# Side-chain replacements in an antibody Fv against a Pseudomonas DUF7668 protein

The starting design was an antibody Fv modelled against a DUF7668 domain-containing protein from Pseudomonas, sitting mainly on an acidic helix and a nearby strand.

Target sequence: MESHKILDMICKVVSLLSSEEYDELEKLTSGTRLSSQELKQAILEYGEKICPLPPEALREVIIINICGSNHKSWSVTCPLWTDSKERSDLTIEMTIKENYPEDITVEIDNIHAL

Starting design: VH: QVQLQESGPGLVKPSETLSLTCTVSGGSSSISGRNWGWIRQPPGKGLEWIGSIINGESTYYNPSLKSRVTISVDTSKNQFSLKMNSMTAADTAVYYCARLRGLYDARRRRLLHRKIPYWGQGTLVTVSS VL: QSALTQPPSVSGAPGQRVAISCTGSSANIGGGYIVHWYQQLPRTAPKLLIYGNSKRPSGVPDRFSGSQSGTSASLVITGLQPEDEADYFCQSSEGNGRVLVFGTGTKVTVL

Structure prediction before any mutation:
Amino acid sequence: MESHKILDMICKVVSLLSSEEYDELEKLTSGTRLSSQELKQAILEYGEKICPLPPEALREVIIINICGSNHKSWSVTCPLWTDSKERSDLTIEMTIKENYPEDITVEIDNIHAL
Amino acid sequence: QVQLQESGPGLVKPSETLSLTCTVSGGSSSISGRNWGWIRQPPGKGLEWIGSIINGESTYYNPSLKSRVTISVDTSKNQFSLKMNSMTAADTAVYYCARLRGLYDARRRRLLHRKIPYWGQGTLVTVSS
Amino acid sequence: QSALTQPPSVSGAPGQRVAISCTGSSANIGGGYIVHWYQQLPRTAPKLLIYGNSKRPSGVPDRFSGSQSGTSASLVITGLQPEDEADYFCQSSEGNGRVLVFGTGTKVTVL
């Protein structure tokens, strides 16, 4: 899988968070692991609005290939930015998989703060 | 920086209702998507949490005050308000509005803390006949 | 909805170490609810000093440190300075995290 496809999925997830499109996020992730409503609750309790990743944020994303599975998968750790024009201490964790060419899926594993 | 400014009467008669308003300005200051609260401090004494409003919708109150407190928002004015009924001399205090931030553990479905990074300057409310 | 217990006052000479205890119960600190600390200078609003039991916001000197163990927390000030003379309050939560509880407050006096 090209790294651009992984980054595009990450940006798509964060874009849905920033626009508060939780129904679309649920469809994208199929609600496995951490549901979109659980994620919404955590962001609401945090009390900041998530914004799209600025271009420089992509260098802060940690992507680790998961070895030993029948299909390619990646563990992703992505810091989030807020409307206060700063990197937040919120971090979203997700798993991206390529089941077969052009079939890329994502699951939200966790959201946490430092 | 976000700024919080309390407004309202400095003197209230016993048994009357206190009405305070907090105007939020600066920075990332919209009421929606954020968490707000009221805290008070009697002169020379400690801090007491009165209540919180989460995302302009859900309210939580100090159990000892719940029966006489209402917190509400006015999104068009970017304000939130405190009403406290049946005021007594014991309610004389400096009243602070505040912006809150919570840490929710989504996997355990549990709110682990709520901190108060931003406070208004406070307004003294005296209850006296 | 009990208050967290703090000593009413502590004192120290400049350069010394002072410690402020914050004693709670199984309903709050002992239940895993996190502790924050606020500094209140005379005639001012409180300011967040320590959050997350032990973390310092930007601009807070490293001579302030916090810790938590069991049902209690502690704020330590090393290298005490005259400007540290203030009231200090701990804060935690109860009631599934929805009820905020403050400590009784400690006045720090610099001799």
């Amino acid at each position: 899988m090209e790294s651009h496809k992984i980054l595009d999925m990450i940006c798509k997830v964060v874009s849905l968070l920033s626009s508060e499109e939780y129904d679309e996020l649920e469809k994208l992730t199929s609600g496995t692991r951490l549901s979109s409503q659980e994620l919404k609750q955590a962001i609401l309790e945090y009390g900041e609005k998530i914004c799209p990743l600025p271009p420089e944020a992509l260098r802060e994303v940690i992507i680790i290939n998961i070895c030993g599975s029948n299909h390619k998968s990646w563990s992703v750790t992505c810091p989030l930015w807020t409307d206060s024009k700063e990197r937040s201490d919120l971090t979203i964790e997700m798993t991206i998989k390529e089941n077969y060419p052009e079939d890329i899926t994502v699951e939200i594993d966790n959201i946490h703060a430092l | 920086q976000v700024q919080l400014q309390e407004s309202g009467p400095g003197l209230v008669k016993p048994s009357e209702t206190l009405s305070l308003t907090c105007t939020v300005s600066g920075g990332s200051s919209s009421i929606s998507g954020r968490n707000w609260g009221w805290i008070r401090q009697p002169p020379g004494k400690g801090l007491e949490w009165i209540g919180s409003i989460i995302n302009g919708e859900s309210t939580y109150y100090n159990p000892s005050l719940k029966s006489r407190v209402t917190i509400s928002v006015d999104t068009s004015k970017n304000q939130f308000s405190l009403k406290m009924n049946s005021m007594t001399a014991a309610d004389t205090a400096v009243y602070y509005c505040a912006r809150l931030r919570g840490l929710y553990d989504a996997r355990r479905r549990r709110l682990l803390h709520r901190k108060i990074p931003y406070w208004g300057q406070g307004t003294l409310v005296t209850v006296s006949s | 909805q009990s208050a967290l217990t703090q000593p009413p006052s502590v004192s120290g000479a400049p350069g010394q170490r002072v410690a402020i205890s914050c004693t709670g119960s199984s309903a709050n600190i002992g239940g895993g609810y996190i502790v924050h600390w606020y500094q209140q200078l005379p005639r001012t609003a409180p300011k967040l000093l320590i959050y997350g039991n032990s973390k310092r916001p930007s601009g807070v000197p490293d001579r302030f440190s916090g810790s938590q163990s069991g049902t209690s927390a502690s704020l330590v000030i090393t290298g005490l300075q005259p400007e540290d003379e203030a009231d200090y309050f701990c804060q935690s939560s109860e009631g599934n995290g929805r009820v905020l509880v403050f400590g009784t407050g400690t006045k720090v006096t610099v001799l």

Numbering is sequential along each chain. CDR-H3 supplied most of the interface: VH R99 and R101 formed salt bridges with target E48, VH R109 with target E38, and VH R114 with target E45. CDR-H1, CDR-H2 and two VL loops added further contacts.

Nothing was measured in a laboratory; all structures were computed, and each effect was judged from the predicted interface. Every mutant was built on the running best and compared with it.

## VH G102N

Computed binding went down sharply with VH G102N in CDR-H3. The glycine had formed a backbone-to-backbone hydrogen bond with target E45, and the mutant could not be placed reliably. Such a close approach to the helix probably left little room for a side chain. The starting design remained the running best.

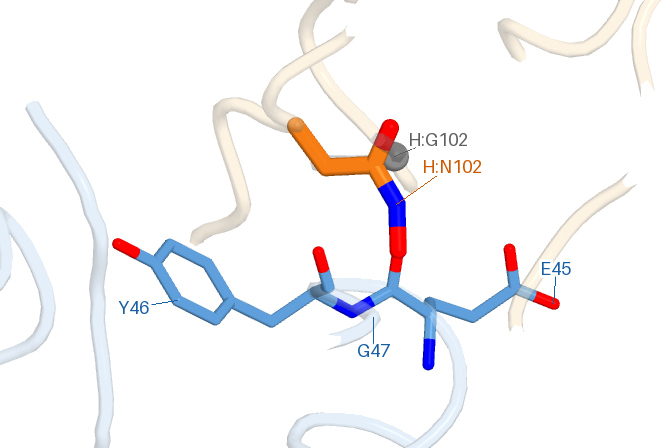
VH G102N near target E45, Y46 and G47, with the old side chain gray, the new one orange and target residues blue. Here and below, any dashes link polar atoms that lie close in one sampled model; the description keeps to bonds found in a majority of the models.

## VH R99H and L103D

The CDR-H3 pair VH R99H and L103D was predicted to be beneficial. Histidine exchanged the salt bridge to target E48 for a hydrogen bond. Aspartate kept the leucine's contact with target A113, hydrogen-bonded to that residue's backbone and also reached target H112. VH D105, A106 and R107 all gained hydrogen bonds to target N110.

Closer polar pairing with the strand may explain the gain, although neither replacement was tested alone. This mutant became the running best.

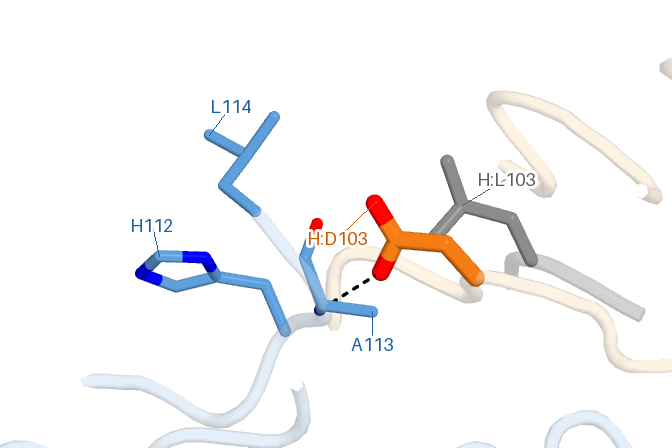
VH L103D beside target H112, A113 and L114.

## VH G102V, D105W and L111Y

Predicted affinity fell steeply when CDR-H3 received VH G102V, D105W and L111Y. Previously VH D105 had hydrogen-bonded to target N110 and touched H112, while VH G102 and L111 both met target E45. No dependable binding geometry emerged. Three larger side chains may have crowded the interface, but their effects could not be separated. None was kept.

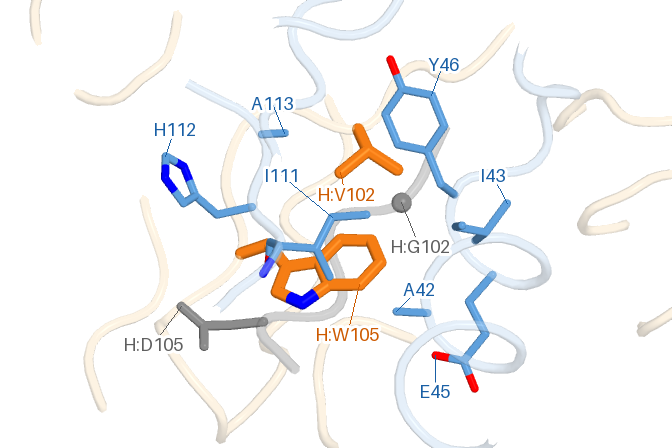
VH D105W and G102V with target A42, I43, E45, Y46, I111, H112 and A113.

## VH R109L

VH R109L, in CDR-H3, was predicted to be strongly deleterious. Arginine had lain against target E38 and formed a salt bridge with it, whereas leucine found no lasting partner. VH D103 also lost its hold on target A113 and came near the like-charged target D89. The missing charge pair had probably helped to position the loop, and arginine was retained.

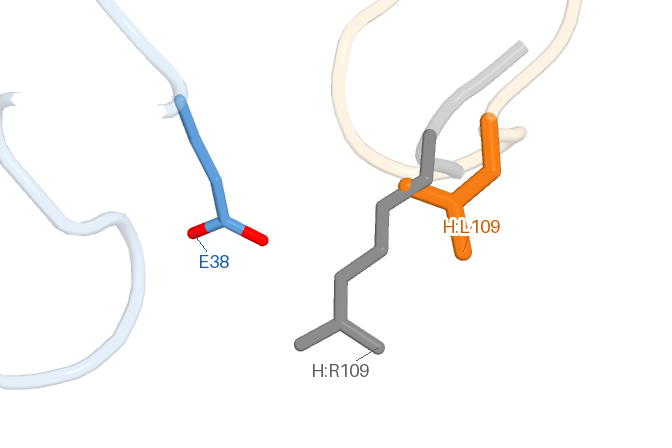
VH R109L near target E38.

## VH N55I

In CDR-H2, VH N55I lowered computed binding by a wide margin. Asparagine had rested against target L44, but isoleucine did not, despite being hydrophobic. VH I54 and E57 met that leucine instead, and VH N35 lost its hydrogen bonds to the backbone of target L44 and E45. The branched side chain may have changed how the loops sat on the helix. It was discarded.

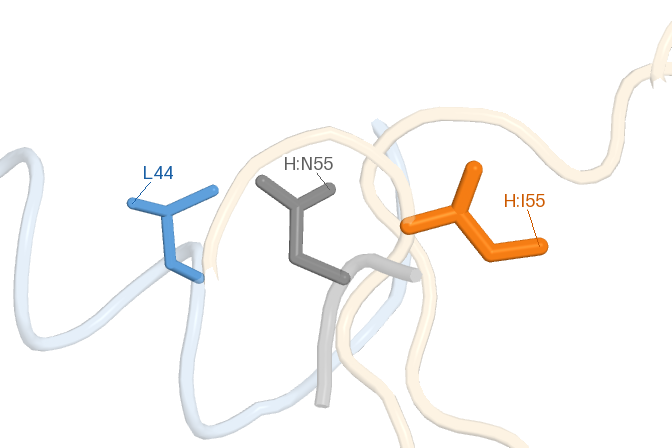
VH N55I near target L44.

## VH Y104F

Predicted affinity rose with VH Y104F in CDR-H3. Both rings lay against target Q41, A42 and E45, so the contacts did not explain the gain. One possibility is that the tyrosine hydroxyl was costly to bury against the helix. Phenylalanine joined the running best.

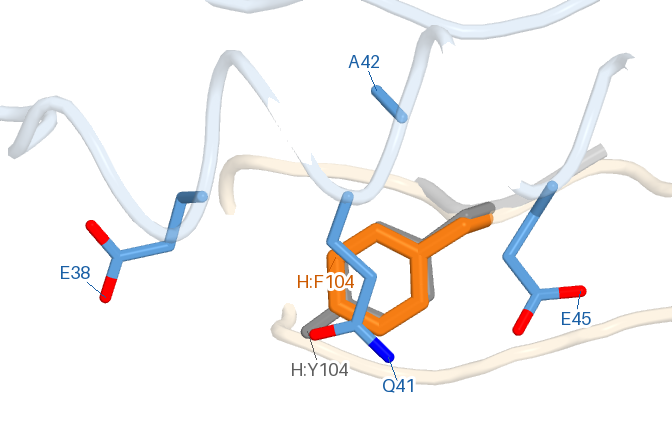
VH Y104F with target E38, Q41, A42 and E45.

## VH G102S and R107A with VL N28D

Combining VH G102S and R107A in CDR-H3 with VL N28D in CDR-L1 was predicted to be highly deleterious. Serine lost the glycine's backbone bond to target E45 and only grazed the surface, while VH D103 let go of target A113. Alanine preserved the arginine's backbone hydrogen bond to target N110 and removed a positive charge near target R33. VL position 28 had no persistent contact in either form.

The earlier asparagine result made serine the likeliest cause, though this mutant could not establish that. The running best was unchanged.

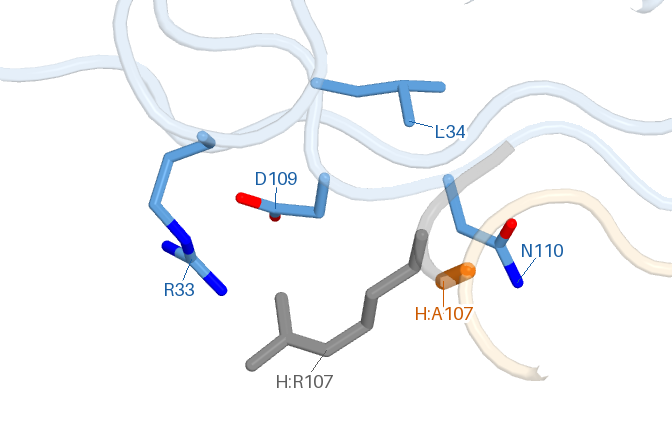
VH R107A with target R33, L34, D109 and N110.

## VH N55M and G102I

Computed binding dropped far below the running best with VH N55M in CDR-H2 and G102I in CDR-H3. The original residues had contacted target L44 and E45, respectively, and the mutant's placement was too uncertain to interpret. Both positions had already responded poorly to single replacements, so either could have been responsible. Neither change was carried forward.

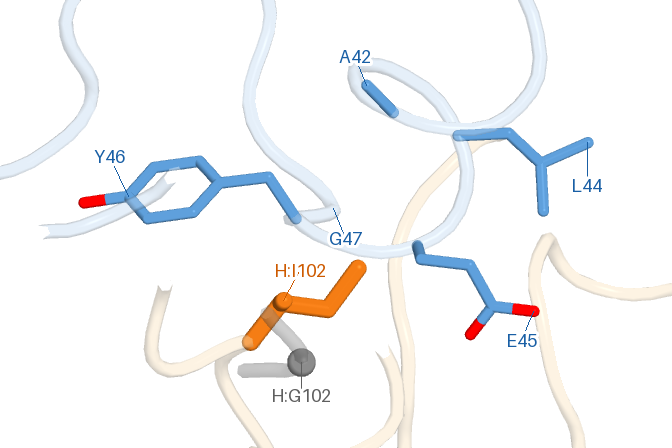
VH G102I, laid onto the earlier design's pose, with target A42, L44, E45, Y46 and G47.

## VH R109N

A large fall in predicted affinity followed VH R109N in CDR-H3. Asparagine is polar, but too short and uncharged to reproduce the arginine's salt bridge with target E38, and no trustworthy complex was obtained. Together with the leucine result, this suggested a need for reach and positive charge. Arginine stayed.

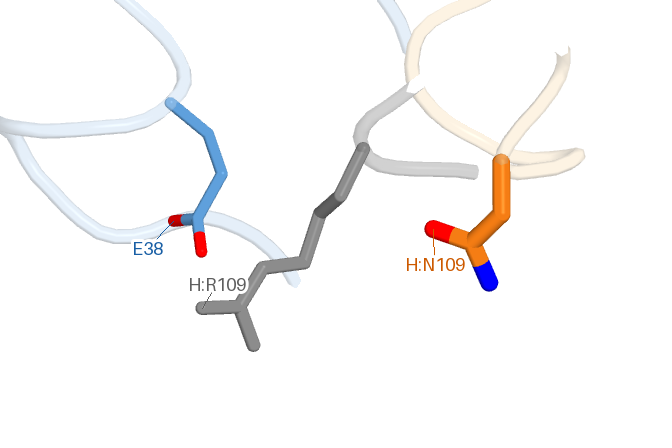
VH R109N, laid onto the earlier design's pose, near target E38.

## VH R109Y and K115Y

Two CDR-H3 tyrosines, VH R109Y and K115Y, sent computed binding down markedly. VH Y109 lay against target E38 and Q41 without a salt bridge, and VH Y115 only brushed target D89, with which lysine had formed another. VH A106 also lost its backbone bond to target N110. Aromatic contact apparently could not make up for the two charge pairs, although each one's share was unknown. Both replacements were dropped.

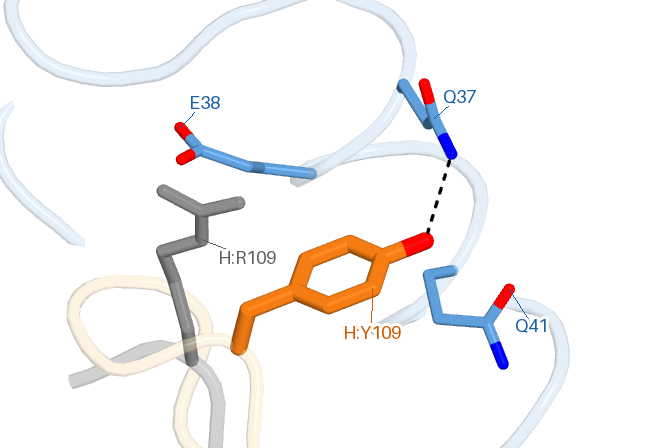
VH R109Y with target Q37, E38 and Q41.

## VH S29G

VH S29G, in CDR-H1, was predicted to be neutral. Neither serine nor glycine engaged the target consistently, which probably explains the tolerance. VH A106 lost a contact with target I111 at no evident cost. The running best kept its serine.

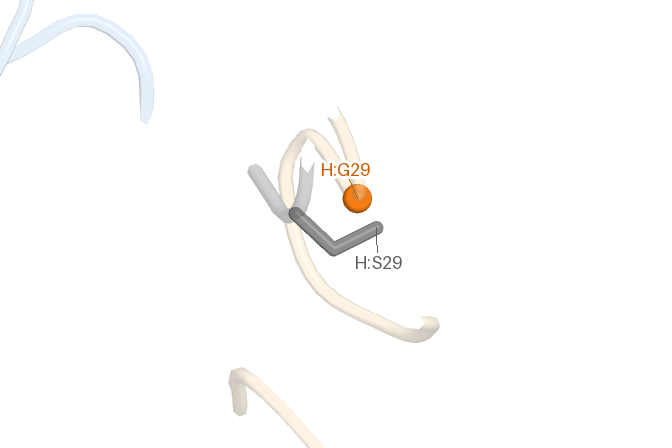
VH S29G, with no target residue close enough to be drawn.

## VH A106R and L111R

With VH A106R and L111R in CDR-H3, predicted affinity fell a long way. Alanine had nestled among target L34, E38 and I111, its backbone hydrogen-bonded to target N110 and I111. Leucine had rested on target E45. The mutant gave no reliable placement, even though both arginines were introduced near glutamates. Crowding around the alanine's site was a plausible but untested cause, and the pair was rejected.

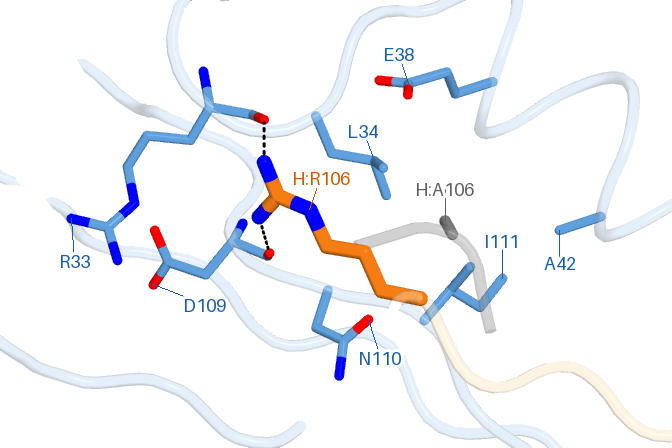
VH A106R with target R33, L34, E38, A42, D109, N110 and I111.

## VH G102S

On its own, VH G102S was predicted to be severely deleterious. In place of the glycine's backbone bond, serine hydrogen-bonded to the backbone of target E45 and Y46. However, the Fv shifted: VH R34 lost a salt bridge to target E48, and VH N35 lost its bonds to target L44 and E45.

Even this small side chain seemed to displace the binder, consistent with the asparagine, valine and isoleucine mutants. Glycine was retained.

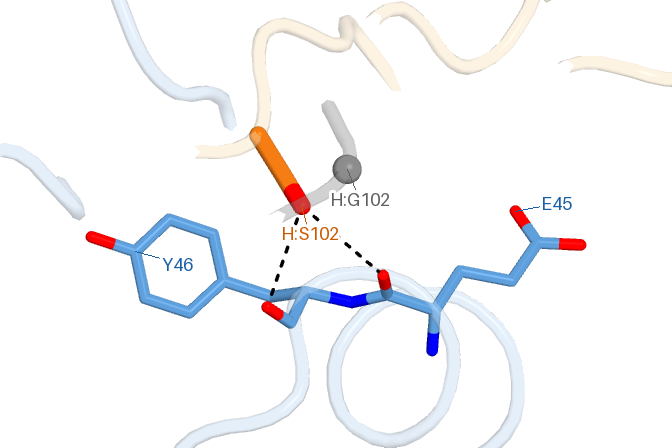
VH G102S with target E45 and Y46.

## VH R107A and P117V with VL V99T

Computed binding went up with VH R107A and P117V in CDR-H3 plus VL V99T in CDR-L3. Alanine again kept the backbone bond to target N110 while removing the charge beside target R33, whose backbone now accepted a hydrogen bond from VH R109. The other two positions had no sustained target contact before or after.

Relief of repulsion may have helped, and in the earlier R107A mutant it could have been masked by VH G102S. Still, no replacement here was isolated. All three entered the running best.

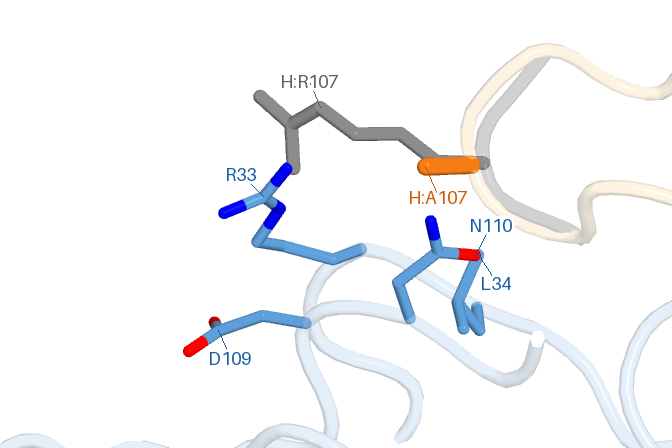
VH R107A beside target R33, L34, D109 and N110.

## The resulting design

The best design overall carried VH R99H, L103D, Y104F, R107A and P117V with VL V99T. Its interface was modelled with confidence, and its predicted binding was far better than that of the start.

Final design: VH: QVQLQESGPGLVKPSETLSLTCTVSGGSSSISGRNWGWIRQPPGKGLEWIGSIINGESTYYNPSLKSRVTISVDTSKNQFSLKMNSMTAADTAVYYCAHLRGDFDAARRRLLHRKIVYWGQGTLVTVSS VL: QSALTQPPSVSGAPGQRVAISCTGSSANIGGGYIVHWYQQLPRTAPKLLIYGNSKRPSGVPDRFSGSQSGTSASLVITGLQPEDEADYFCQSSEGNGRTLVFGTGTKVTVL

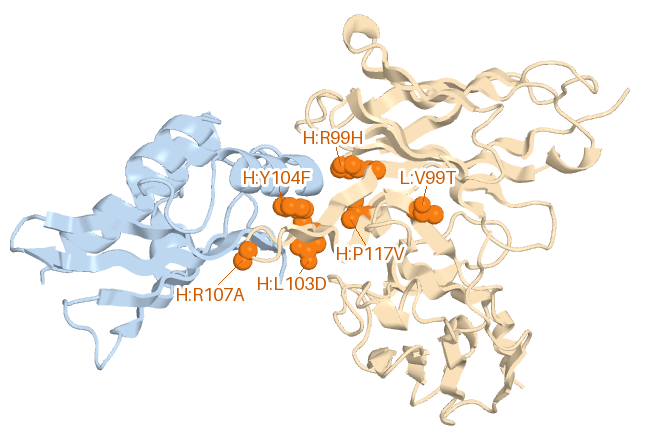
The whole final complex, with the target pale blue, the binder pale orange and side chains that differ from the start as orange spheres.

## What this target asks of a binder

The predictions favored a CDR-H3 that fitted closely against both helix and strand. On the helix, that meant glycine at VH 102 against target E45, phenylalanine over tyrosine at VH 104, and arginine at VH 109 for target E38. VH N55 was preferred beside target L44, with VH N35 bonding to the nearby backbone. VH R34, R101, R114 and K115 supplied further salt bridges, though none was tested alone.

Along the strand from target N110 to A113, the favored designs used aspartates at VH 103 and 105 for hydrogen bonds and alanines at VH 106 and 107 for close backbone contact, with evidence only from combined replacements.

The predictions argued most clearly against adding a side chain at VH 102, removing the charge at VH 109 or placing isoleucine at VH 55. More tentatively, they disfavored extra bulk at VH 105, 106 and 111, and a positive charge at VH 107 beside target R33.